# Nanobody substitutions at the interface with an EexN family lipoprotein

The target was an EexN family lipoprotein from Flavobacteriales, possibly a single domain of it.

Target sequence: MKFKLFSIFALAIFATSSCSDPDAWDDEKKQVLIDKCDTEIYDCDCYVKTTVEAFPKAQDYNKTLENESANADAVEAYYQKLDGCMTE

Starting nanobody, numbered sequentially along the chain: QVQLVESGGGSVQAGGSLRLSCVASGDISILRNMGWFRQAPGKEREGVAALITFSGTTYYADSVKGRFTVSLDNAKNTVYLQMNSLKPEDTALYYCAARLRYNGDFGDPSLYDYWGQGTQVTVSA

Structure prediction before any mutation:
């Protein structure tokens, strides 16, 4: 019997390590930003880069924008930077 | 994508009051600033009052400070201009305006992307 059954073992190891940081800007969360970006208003590469720089943790982006009035200073700083991404 | 419809204009004697309304519809979540401009015959369009949609911070032209109040009702997507102690020099066509850009002078009409058709205010002596 050859040692060909180790593929199940390797799959389990990779699955557990990829889910450990819910705050990270992974490819899926970055795709959500791309999908939100209005290409008639913004350069979307600039939009994504500016957003990730303003909110290094994706959870902080979500929490901040869920209540803009309560986070007015952070929202103001973010929208000031986003103006630099307008294609106008 | 955004439509603005003004109402509440009319004629009033000096010292009177009017309240203008501007109902916004469409994709209004992208708007950073909303406000009011006015244009009297033979004059340039000038900024009257504005607010920042997410914080509620307000700005006023010096000529209207203490007399006019701009406000936002988020539930109705409506911006108001309460005009008190009206003077004949307040006679103008009043426009609601909204913009995508956060930065810049609130009174610069070139920074505003969406405009209403205007509502006339006439103040007689």
């Amino acid at each position: 019997m050859k040692f060909k059954l180790f593929s199940i073992f390797a799959l389990a190891i990779f699955a557990t390590s990829s889910c450990s940081d819910p705050d990270a800007w992974d490819d899926e969360k970055k795709q959500v930003l791309i999908d939100k970006c209005d290409t008639e208003i913004y350069d979307c590469d600039c939009y994504v880069k500016t957003t990730v720089e303003a909110f290094p943790k994706a959870q902080d982006y979500n929490k901040t924008l869920e209540n803009e009035s309560a986070n007015a200073d952070a929202v103001e700083a973010y929208y000031q930077k986003l103006d630099g991404c307008m294609t106008e | 994508q955004v439509q603005l419809v003004e109402s509440g204009g009319g004629s009033v004697q000096a010292g009177g009051s009017l309240r203008l309304s501007c109902v916004a519809s469409g994709d209004i979540s992208i708007l950073r600033n909303m406000g009011w401009f006015r244009q009297a015959p033979g004059k340039e369009r000038e900024g009257v009052a504005a607010l920042i949609t997410f914080s509620g911070t307000t700005y006023y032209a010096d000529s209207v400070k203490g007399r006019f109040t701009v406000s936002l009702d988020n539930a109705k997507n409506t911006v108001y201009l309460q005009m008190n102690s009206l003077k004949p020099e307040d006679t103008a066509l009043y426009y609601c305006a909204a913009r995508l850009r956060y930065n810049g002078d609130f009174g610069d009409p070139s920074l505003y992307d969406y405009w209403g058709q205007g509502t006339q205010v006439t103040v007689s002596a």

All structures and binding effects described here were predicted computationally, and none was measured.

## The loops around target Y79 and D83

The first candidate, Y to R at position 102 in the binder's CDR3, was computed to be strongly unfavorable. The tyrosine had lain against target E76, Y79 and Q80, hydrogen bonding to E76 and, through its backbone, to D83. With arginine, the complex could not be modelled reliably. Nearby acids were evidently not enough to make a positive charge suitable here.

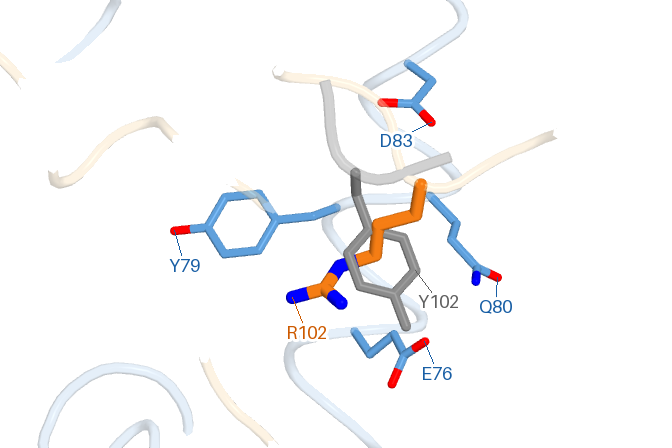
Y to R at position 102 beside target E76, Y79, Q80 and D83, with the old side chain gray, the new one orange and target residues blue. In every panel, a dashed line is a polar contact in that particular model; some don't hold up in repeat predictions, and the text doesn't count them.

Substituting R to Y at position 32, in CDR1, also came out far behind in the prediction. The arginine had rested on target Y79, and no dependable arrangement emerged without it. A rigid, neutral ring may be a poor replacement for a flexible cation beside an aromatic residue on an acidic target.

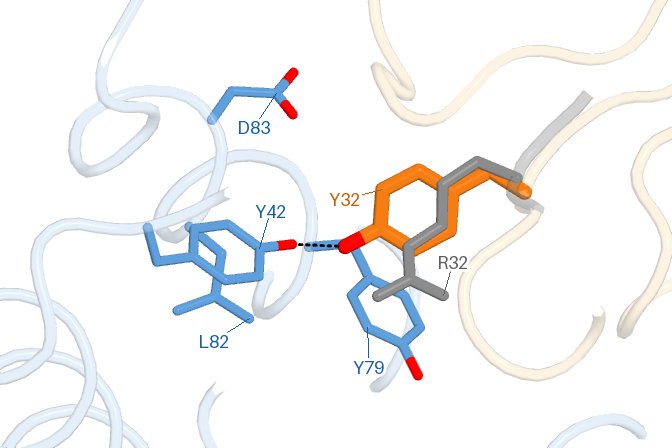
R to Y at position 32, with target Y42, Y79, L82 and D83.

The next candidate combined I to V at position 30 with Y to V at position 102 and came out ahead in the prediction. In CDR1, V30 settled against target I41, which the isoleucine had only grazed. V102 gave up the contact and hydrogen bond with target E76 but retained Y79, Q80 and the backbone bond to D83. Compact hydrophobic side chains may have allowed a closer fit, although neither substitution could be credited separately. Both were carried forward in the new incumbent, the best design so far.

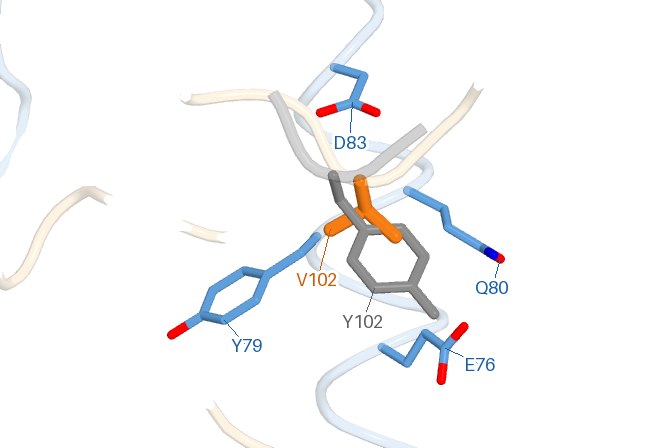
Y to V at position 102, with target E76, Y79, Q80 and D83.

Together, V to T at position 30 and N to D at position 103 were computed to be highly unfavorable, and the binder's placement became uncertain. Threonine put a hydroxyl where valine had met the nonpolar target I41. In CDR3, N103 had hydrogen bonded to target D83 and the backbone of Q80. Aspartate lacks the amide's donor group and could repel D83, so either substitution might have been responsible.

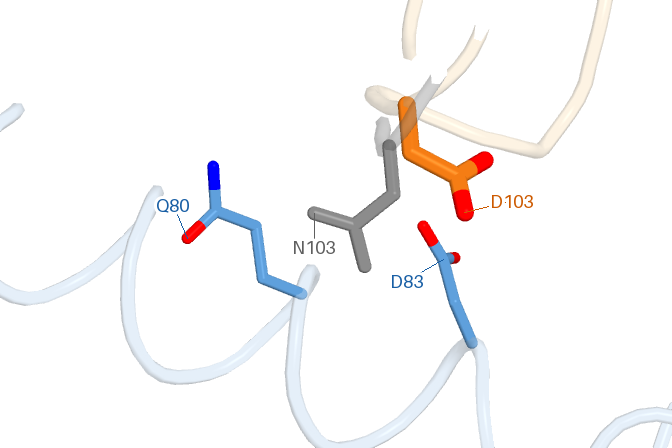
N to D at position 103, with target Q80 and D83.

A candidate with D to W at position 27 and V to I at position 102 fell far behind the incumbent in the prediction. In CDR1, tryptophan removed a like-charge pairing with target D38 but only brushed D38 and E40. I102 preserved the valine's contacts and also reached target E76. These contacts did not explain the loss.

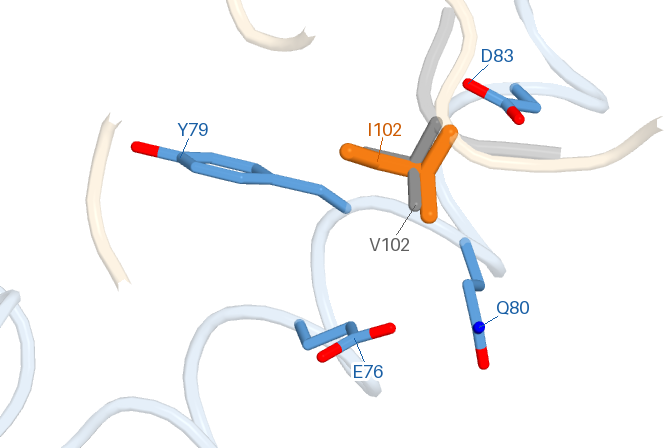
V to I at position 102, with target E76, Y79, Q80 and D83.

Pairing S to I at position 55 with V to A at position 102 was likewise computed to be very unfavorable. No credible complex was obtained. The CDR2 serine had been only just within reach of target A72, and isoleucine added branched bulk there. Alanine, meanwhile, offered less surface to target Y79 and Q80. Crowding at one site or thinner contact at the other was plausible.

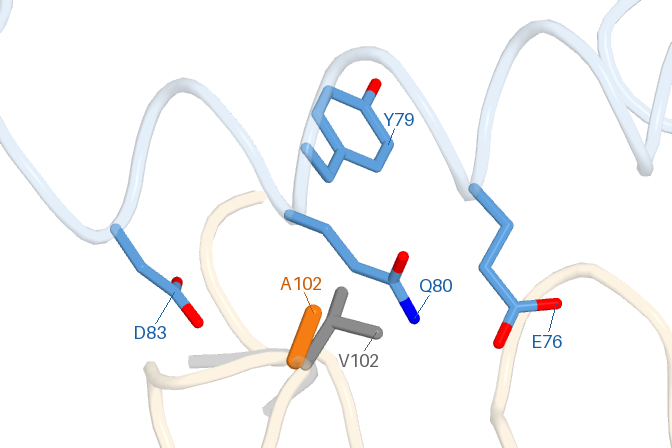
V to A at position 102, with target E76, Y79, Q80 and D83.

With V to W at position 102 and N to L at position 103, the design came out well behind in the prediction, by a large margin and without a reliable binding geometry. Tryptophan was much bulkier than the valine that had sat against target Y79 and Q80. Leucine resembled asparagine in size but could not form its side-chain hydrogen bonds.

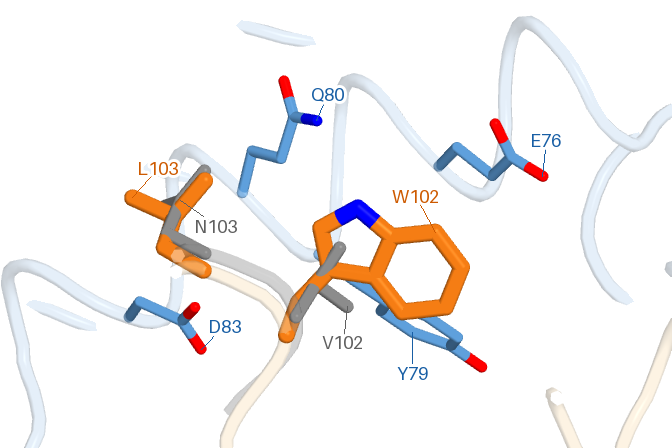
V to W at position 102 and N to L at position 103, with target E76, Y79, Q80 and D83.

## Contacts near target D38, M86 and Q80

The substitution D to E at position 27 was computed to be roughly neutral, and the incumbent was retained. Like the aspartate, glutamate left a negative charge near target D38. Lengthening the side chain apparently did little to change that relationship.

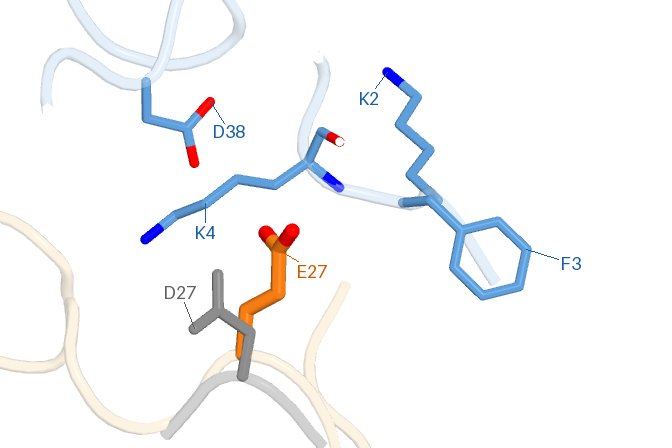
D to E at position 27, with target K2, F3, K4 and D38.

For R to P at position 101, the computed effect was severely unfavorable. This CDR3 arginine had leaned on target M86, whereas the proline candidate could not be positioned with confidence. Proline removed both reach and charge, and it may also have distorted the backbone leading into the hydrogen-bonding residues V102 and N103.

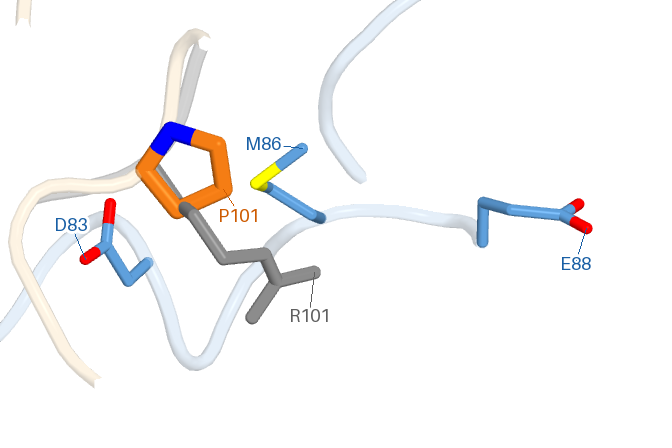
R to P at position 101, with target D83, M86 and E88.

The combination of F to L at position 54 and R to K at position 101 came out behind in the prediction. In CDR2, leucine kept the phenylalanine's contacts with target E68, V75 and Y79 but exchanged E76 for A72. Lysine touched target D83 as well as M86. Binder I52 also gained contact with target E76, and binder S55 hydrogen bonded to it. These additions may not have compensated for losing the aromatic ring or the guanidinium group.

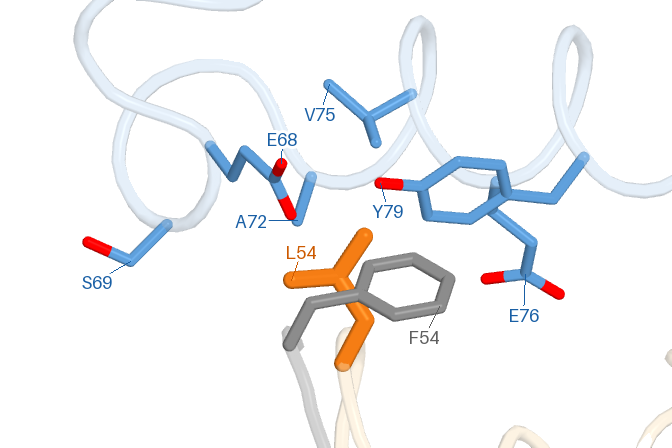
F to L at position 54, with target E68, S69, A72, V75, E76 and Y79.

Introducing F to W at position 54 alongside L to F at position 100 was computed to be unfavorable. W54 preserved the earlier contacts and added target A72, including a hydrogen bond to its backbone. In CDR3, F100 met target I41 and M86 just as leucine had, and binder N103 gained a hydrogen bond to target Q80. The contacts gave no clear reason for the decline.

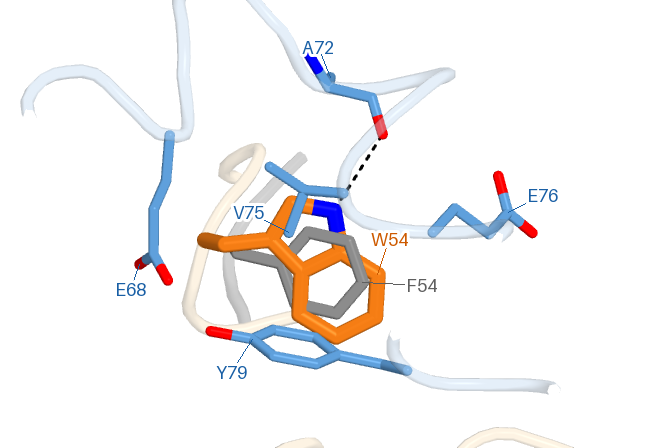
F to W at position 54, with target E68, A72, V75, E76 and Y79.

On its own, N to R at position 103 came out behind in the prediction. Arginine still touched target Q80, but the hydrogen bonds to the Q80 backbone and to D83 disappeared. Taken with the aspartate and leucine candidates, this suggested that the site depended on the geometry of a short, neutral amide.

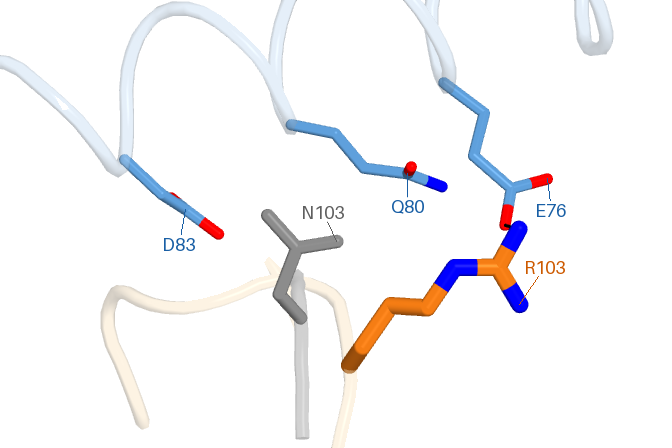
N to R at position 103, with target E76, Q80 and D83.

The candidate bearing R to M at position 32 and R to Y at position 101 was computed to be deeply unfavorable and yielded no trustworthy complex. The arginines had contacted target Y79 and M86, respectively. Removing both positive charges may have reduced attraction to the acidic surface, though their individual contributions could not be separated.

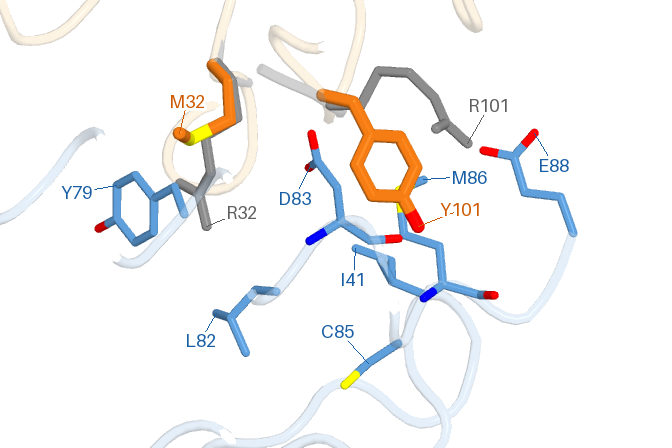
R to Y at position 101 and R to M at position 32, laid onto the earlier design's pose, with target I41, Y79, D83 and M86 among the residues drawn.

## CDR2 and the target helix around E76

The substitution I to R at position 52 came out ahead in the prediction. Isoleucine had made only glancing contact with target E76, whereas arginine formed a salt bridge with it. Nearby, binder F54 gained a backbone-to-backbone hydrogen bond with target S69, and binder S55 closed up against A72. Pairing the charges probably helped seat CDR2 on the helix. R52 joined V30 and V102 in the new incumbent.

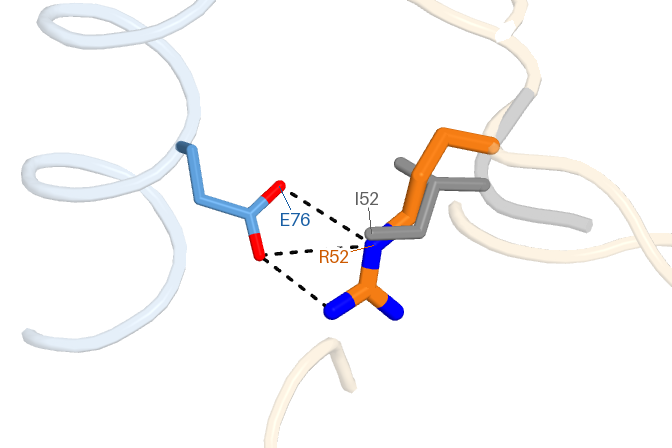
I to R at position 52, with target E76.

Against this incumbent, S to T at position 55 was computed to be unfavorable. Threonine still lay against target A72, and binder V102 gained contact with E76, but the backbone bond between binder F54 and target S69 was lost. The extra methyl group may have displaced the loop, consistent with the poor result for the earlier candidate containing I55.

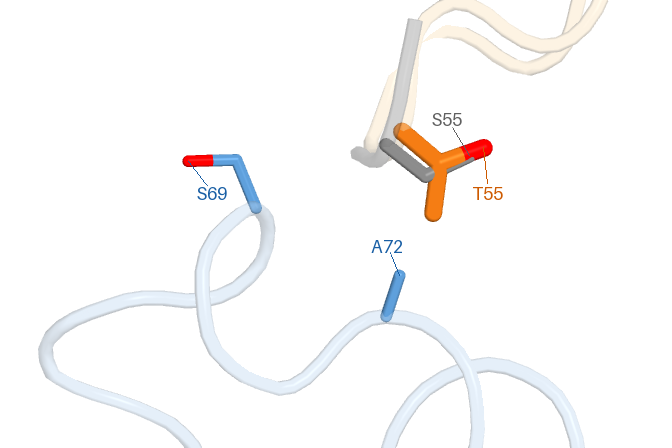
S to T at position 55, with target S69 and A72.

Combining R to F at position 32 with F to N at position 54 left the design far behind in the prediction, with its orientation unresolved. In the incumbent, R32 hydrogen bonded to target Y42 while resting on Y79, and phenylalanine could not supply that bond. Asparagine, in turn, lacked the broad nonpolar face that F54 presented to target E68, V75, E76 and Y79.

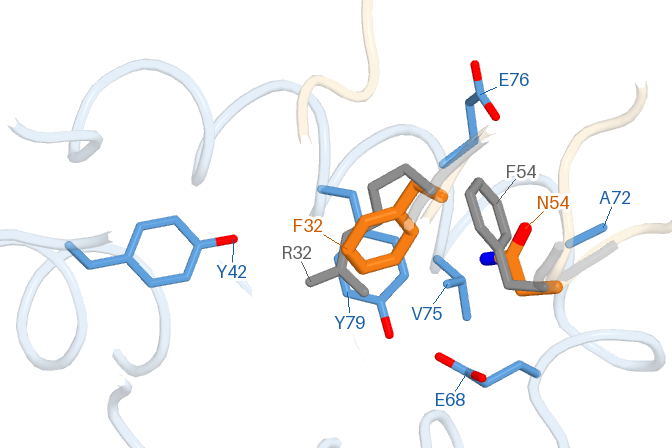
F to N at position 54 and R to F at position 32, laid onto the earlier design's pose, with target Y42, E68, A72, V75, E76 and Y79.

## The interface as a whole

The best design carried I to V at position 30, I to R at position 52 and Y to V at position 102. It came out far ahead of the starting nanobody in the prediction, although its interface was modelled with only moderate confidence.

Final sequence: QVQLVESGGGSVQAGGSLRLSCVASGDISVLRNMGWFRQAPGKEREGVAALRTFSGTTYYADSVKGRFTVSLDNAKNTVYLQMNSLKPEDTALYYCAARLRVNGDFGDPSLYDYWGQGTQVTVSA

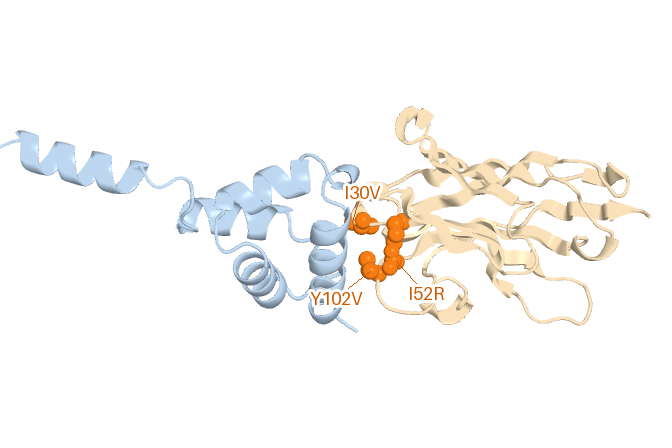
The final complex, with the target pale blue, the binder pale orange and the side chains that differ from the start shown as orange spheres.

The predictions favored a binder that combined modest hydrophobic side chains with precisely placed polar groups. The best-supported choices, each isolated by a single substitution, were R52 for the salt bridge to target E76, R32 beside target Y42 and Y79, N103 for hydrogen bonds to target Q80 and D83, and a small serine at position 55 against target A72. Arginine also fared best at position 101, near target D83 and M86.

Evidence for the nonpolar contacts came mostly from paired substitutions. It favored V30 against target I41, L100 against I41 and M86, F54 across V75 and Y79, and V102 against Y79 and Q80. Aspartate and glutamate were about equivalent at position 27.

The predictions argued against neutral replacements for R32, extra bulk at position 55, proline at position 101 and arginine at position 102 or 103. On this acidic target, added positive charge was favored only where it formed a salt bridge, and additional contacts alone did not ensure better predicted binding.